Side-chain substitutions in a minibinder against YjcQ

The target is the YjcQ protein: MEEFKSIYKILAILHMSMDFEEWDKNLLSHESLNLSFPKWSRIMSMLLKEGYISGGEMIESVEGFYPRIKLIRPEITLKGLEYLEENSLMKEAIRLIQGDSNIVKWEEI

The starting binder is: DEIKRELKREFKKIMKKYPKLLSEDKREIIDNAFTLFFVQVSALSSSEVERQLKRFEELVKKLAKQ

This is the structural model for those sequences.
Amino acid sequence: MEEFKSIYKILAILHMSMDFEEWDKNLLSHESLNLSFPKWSRIMSMLLKEGYISGGEMIESVEGFYPRIKLIRPEITLKGLEYLEENSLMKEAIRLIQGDSNIVKWEEI
Amino acid sequence: DEIKRELKREFKKIMKKYPKLLSEDKREIIDNAFTLFFVQVSALSSSEVERQLKRFEELVKKLAKQ
Repeated sequence: MEEFKSIYKILAILHMSMDFEEWDKNLLSHESLNLSFPKWSRIMSMLLKEGYISGGEMIESVEGFYPRIKLIRPEITLKGLEYLEENSLMKEAIRLIQGDSNIVKWEEI
Repeated sequence: DEIKRELKREFKKIMKKYPKLLSEDKREIIDNAFTLFFVQVSALSSSEVERQLKRFEELVKKLAKQ
């Protein structure tokens, strides 16, 4: 299911962002995630409602056929972190980008 | 924004150098790692971005040889 790949990517971006005071929130845009706006909105709504992420609000749309949301200060929750642990390929990507311990692994490869 | 476009161009060049040596899993890992690299970019100077891009290319090169 391609939707789960997008969900893991969203969670991983928010996980990595925990180390930074400022980061580019456009990385979570529907364009950056290669999602149609309606699908992006539905995925973000599910993540907010289920408690995998926080820092967003639901917005009622008078003309919309899908939920609308606004990300204010999006953050990963503990539930989101637990879910992220299930994707071994994404965990390996995180290890490759992380700091000094990953640098040691890079040197040995 | 200019830095990000340049990084995407450089990533495409790196992936073209090693198009058939990467398994599907390794390619997915590298693509995800590049996405996560963008989280760091807003906190880095231009020289630090260049240094990290060099490290990223060396990673892809090493993974392509496995």

All structures and binding outcomes described here are computational predictions, and none comes from an assay.

Checked in silico, the binder substitution V39Y looks like a large downgrade from the parent sequence, meaning the best design so far. In binder helix 2, V39 nestles among target I13, M16, S17, F20 and L27. The mutant cannot be placed reliably, suggesting that tyrosine is too large for this mostly nonpolar hollow.

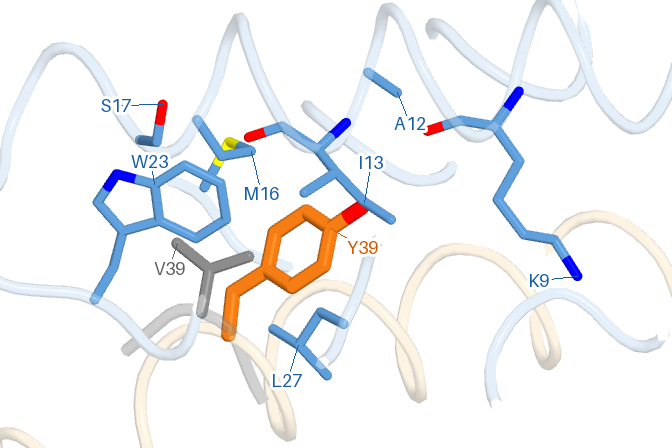
V39Y laid onto the parent's pose near target I13, M16 and L27, with the old side chain gray, the new one orange and target residues blue. Each close-up shows one of several predicted models, with close polar atoms joined by dashes; the text follows the consensus of the predictions, so the two can differ.

Consider I29K, which is predicted to worsen binding greatly. I29, in binder helix 2, lies against target L89, E92 and A93, whereas the mutant finds no convincing binding mode. Lysine probably brings charge into nonpolar packing, a cost the nearby glutamate does not repay.

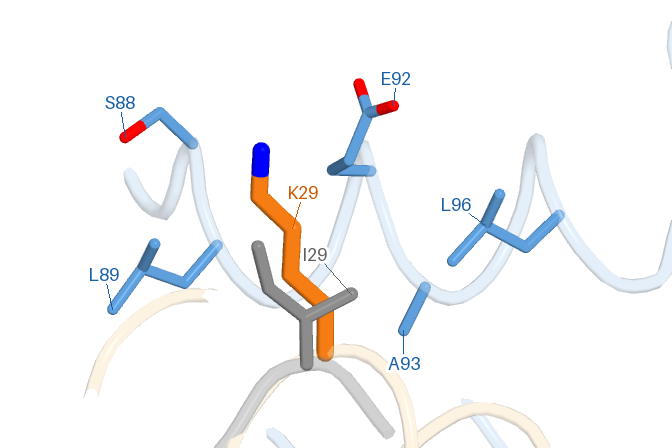
I29K laid onto the parent's pose near target L89, E92 and A93.

Computational assessment places K62E about level with the parent sequence, which is retained. This position in binder helix 3 trades contact with target I109 for V104, and binder E28 loses its salt bridge to target K5. The charge at position 62 appears to matter little.

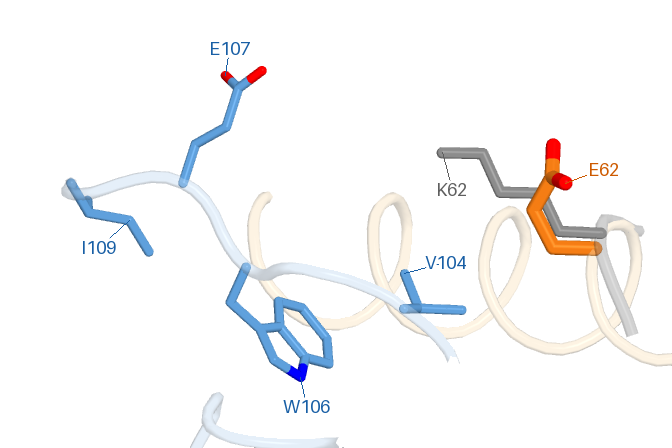
K62E with target V104, W106 and I109.

Note that D25I sharply weakens predicted affinity. D25, in binder helix 2, rests on target L89, and the mutant has no dependable bound structure. Isoleucine might seem a natural partner for leucine, so this contact does not explain the loss.

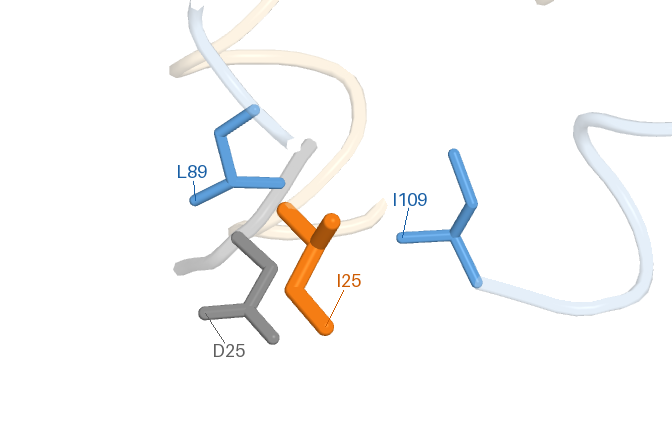
D25I with target L89 and I109.

Checked in silico, L59I looks like a wash and is not kept. In binder helix 3, isoleucine preserves the contact with target L96 but loses W106, while binder S42 gains packing and a backbone hydrogen bond with target D24. These changes may offset each other.

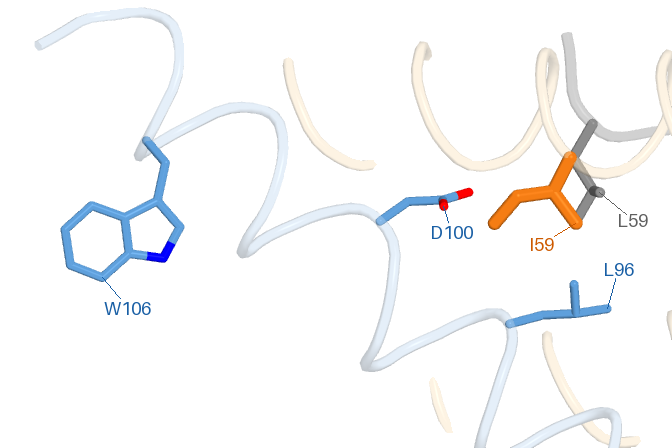
L59I with target L96 and W106.

Consider N32L with L59Y, a pair expected to worsen binding. In the parent sequence, N32 of helix 2 meets target M90, and L59 meets target L96 and W106. The mutant's placement is uncertain, and neither substitution can be blamed alone.

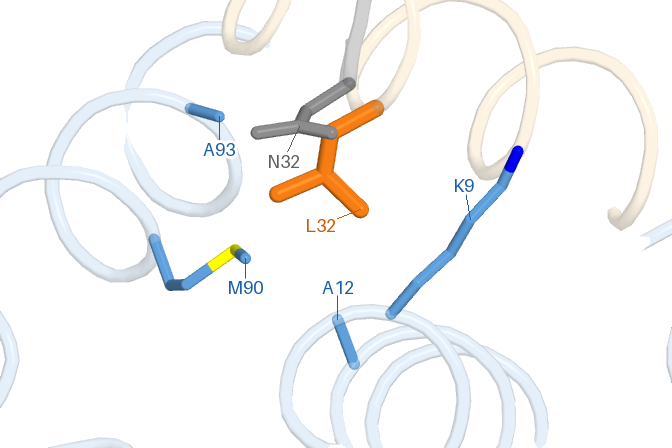
N32L with target K9, A12, M90 and A93.

Modelling places Q40F below the parent sequence. Q40, in binder helix 2, leans on target F20 and hydrogen-bonds to the backbone of target I97. Phenylalanine only grazes F20 and cannot form that bond, which probably outweighs a new salt bridge between binder D31 and target K9.

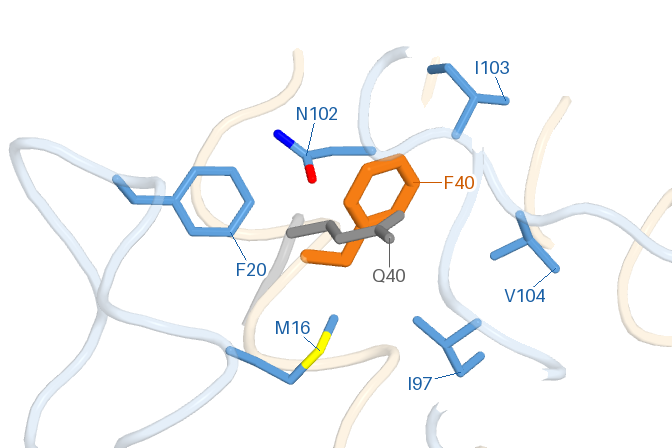
Q40F with target M16, F20 and I97.

Note that F38K improves predicted affinity, so it enters the parent sequence. Both side chains reach target L27 from binder helix 2, but the binder shifts. Binder D31 gains a salt bridge to target K9, binder V39 meets target W23, and binder S42 hydrogen-bonds to the backbone of target D24. Binder T35, L36 and L59 lose target K9, I13 and W106, respectively. Lysine's methylene chain may supply enough packing while allowing a better overall fit.

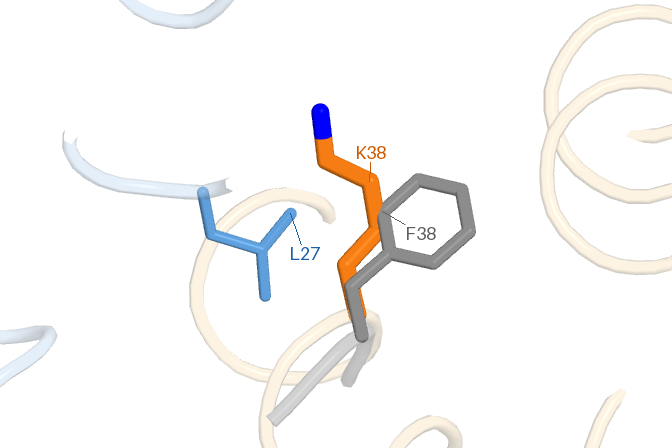
F38K with target L27.

Checked in silico, A33W looks like a severe downgrade. A33, in binder helix 2, fits against target A93 and I97, and the mutant has no credible docked arrangement. The helices probably approach too closely to admit an indole ring.

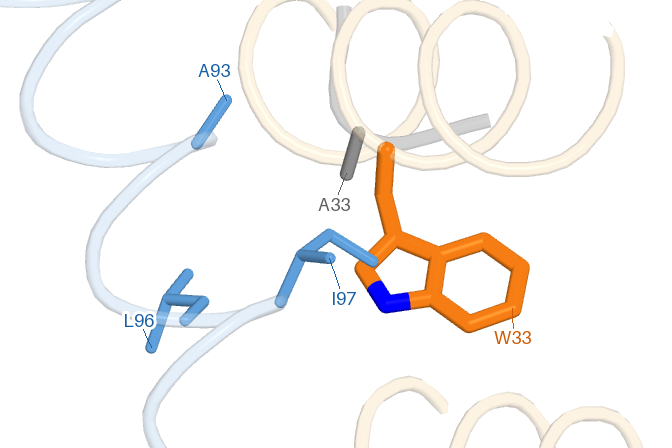
A33W laid onto the parent's pose near target A93, L96 and I97.

Consider F56I, which is predicted to improve binding and is carried forward. F56, in binder helix 3, presses on target I97, whereas isoleucine only brushes L96 and I97. The binder repositions, bringing its L21 and K26 against target W106 and its D25 against target I109, while its L36 and Q40 lose target A93 and M16, respectively. The smaller side chain may let the helices settle more comfortably.

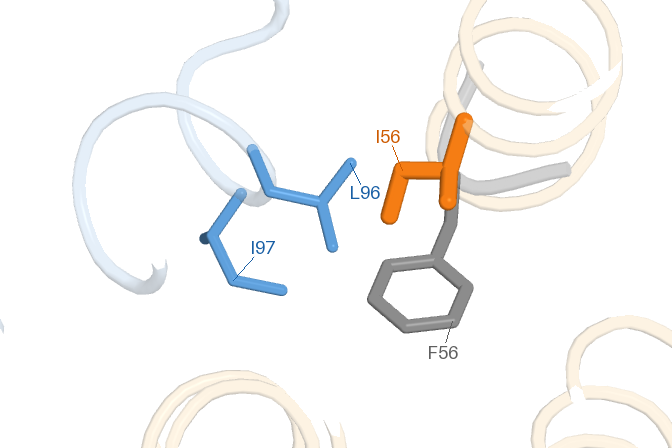
F56I with target L96 and I97, the old binder laid onto the new pose.

Modelling places the double mutant I30L and L59E above the parent sequence, and both substitutions are kept. In binder helix 2, I30 has no persistent partner, while leucine lightly touches target L96. Binder position 59 keeps target L96 but gives up G99 and S101. Binder L36 and Q40 regain target A93 and M16, binder R55 hydrogen-bonds to the backbone of target L96, and the recent contacts with target W106 and I109 disappear. Closer seating on the target helices may explain the gain, which cannot be assigned to either substitution alone.

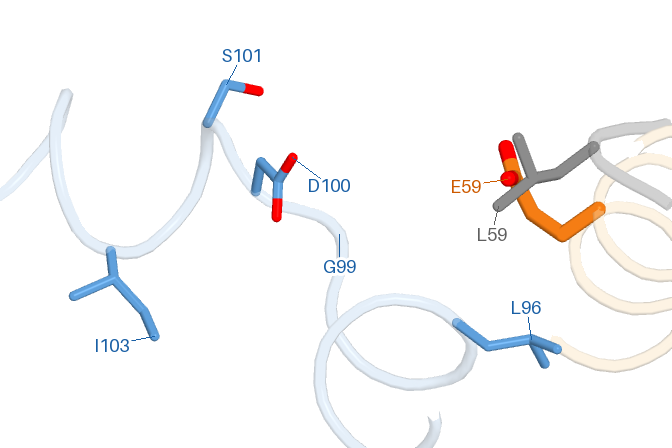
L59E with target L96, G99 and S101.

Note that V39S greatly weakens computed affinity. Binder V39 now contacts target I13, M16, F20, W23 and L27, and the mutant lacks a well-defined complex. Serine is probably too small and polar here. Taken with V39Y, this suggests a site selective for both size and hydrophobicity.

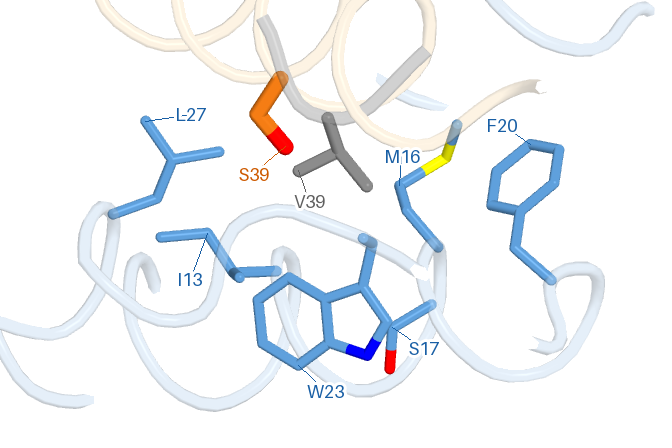
V39S laid onto the parent's pose near target I13, M16, F20, W23 and L27.

Checked in silico, I56Y looks like a major downgrade. Both binder side chains lie against target L96 and I97, so the contacts alone do not explain it. Since isoleucine also outperforms phenylalanine, aromatic bulk may suit this position poorly.

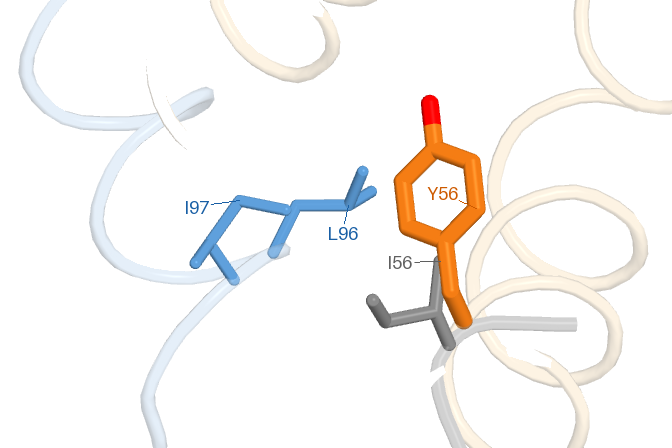
I56Y with target L96 and I97.

Consider Q52S, which is expected to leave binding much the same and is not adopted. Q52, in binder helix 3, hydrogen-bonds to the backbone of target I97, while serine makes no lasting contact. Binder A43 gains target W23, and binder L36 loses target I97. The hydrogen bond appears dispensable.

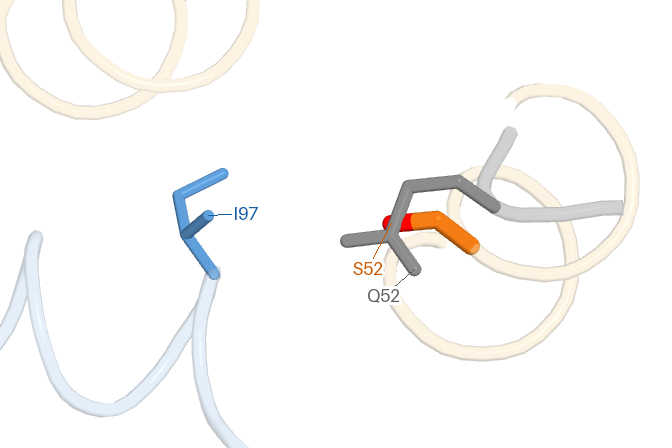
Q52S with target I97.

Computational assessment places L30T below the parent sequence. The binder's light contact from position 30 to target L96 vanishes, although its Q40 and A43 gain target F20 and W23, respectively. Leucine's longer nonpolar reach seems useful even at the edge of the interface.

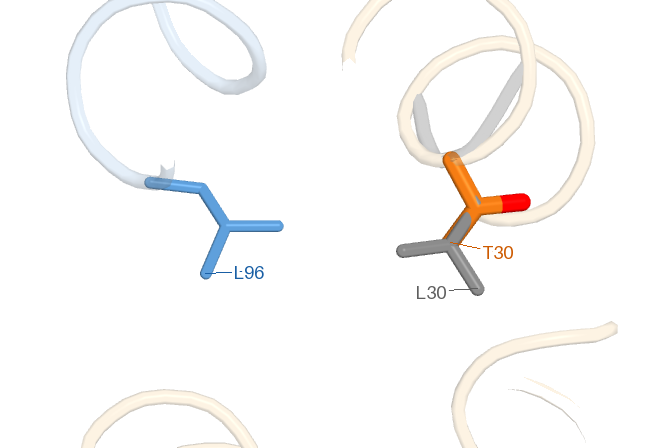
L30T with target L96.

Note that A33K sharply weakens predicted affinity. Where the binder's alanine sits against target A93 and I97, lysine yields no trustworthy arrangement. As with tryptophan, crowding is the likely cause, perhaps compounded by burial of a charge.

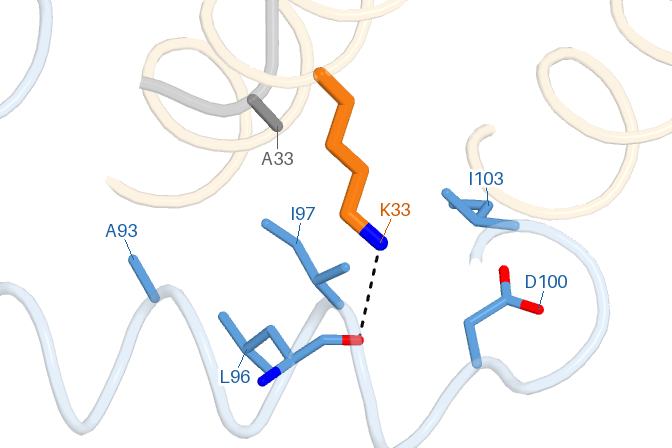
A33K with target A93, L96 and I97.

Checked in silico, S42L with Q52Y looks like a large downgrade. In binder helix 2, position 42 exchanges its packing and backbone hydrogen bond with target D24 for contact with W23. Binder Y52 keeps the backbone bond to target I97 and adds packing there. Binder E28, V39 and Q40 gain target K5, S17 and F20, respectively, while binder F11 and L44 lose target I97 and F20. The lost serine bond or the tyrosine's bulk could be responsible, but this mutant cannot separate them.

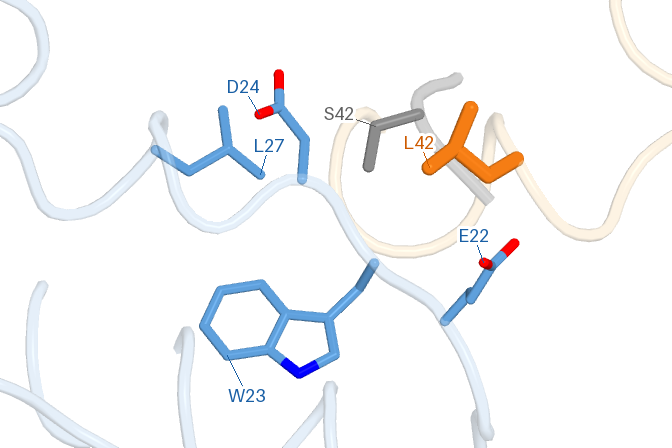
S42L with target W23, D24 and L27.

Consider L44A with V60R, a pair predicted to worsen binding greatly. L44, in a binder loop, covers target F20, and V60, in binder helix 3, meets target L96. Neither replacement holds a contact. The binder shifts, its V39 and Q40 gaining target S17 and F20, while its L36 loses target I97 and its R55 loses the backbone bonds to target L96 and I97. Lost nonpolar packing is a plausible cause, though each substitution's share is unknown.

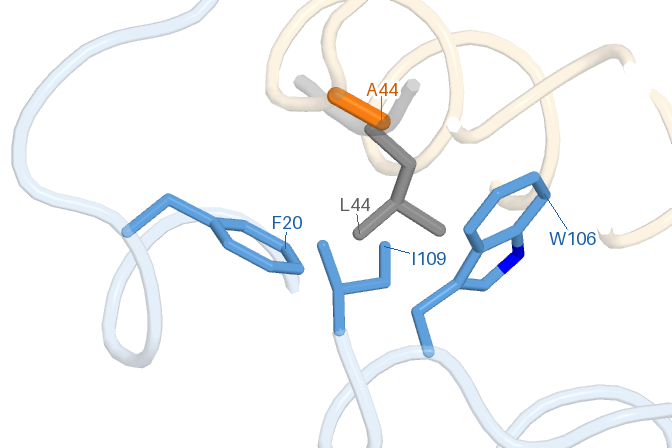
L44A with target F20, W106 and I109.

The best design carries I30L, F38K, F56I and L59E. It is predicted to bind far better than the starting binder, and its interface is modelled with confidence.

Its sequence is: DEIKRELKREFKKIMKKYPKLLSEDKREILDNAFTLFKVQVSALSSSEVERQLKRIEEEVKKLAKQ

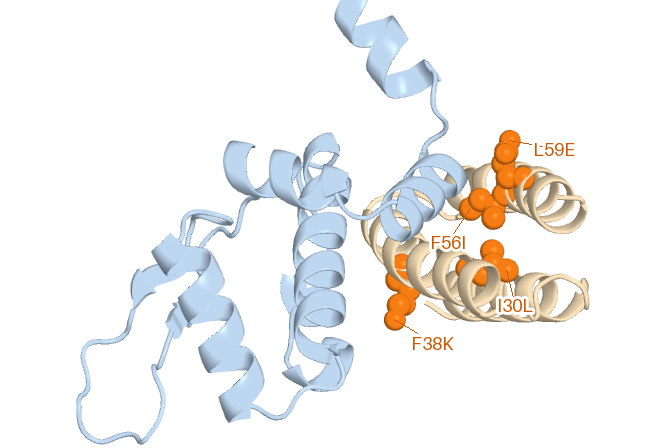
The final complex, with the target pale blue, the binder pale orange and the side chains that differ from the start as orange spheres.

The predictions favor a binder whose helix 2 lays a closely fitted, largely nonpolar face across target I13, M16, F20, L27, L89, A93 and I97. On the binder, that means a hydrophobic side chain such as isoleucine at 29, a small alanine at 33 and a compact nonpolar valine at 39. Binder L36 also packs extensively, though it is never varied. Among the side chains compared, aspartate is preferred at 25, lysine at 38 and glutamine at 40, so added hydrophobicity is no general remedy.

Beside target L96 and I97, the predictions favor aliphatic binder residues, with leucine at 30 and isoleucine at 56. Binder positions 52, 59 and 62 tolerate some variation, while the case for keeping N32, S42, L44 and V60 rests on paired substitutions only. The clearest things to avoid are isoleucine at 25, lysine at 29, bulk at 33, an oversized or polar residue at 39, and aromatic rings at 40 and 56.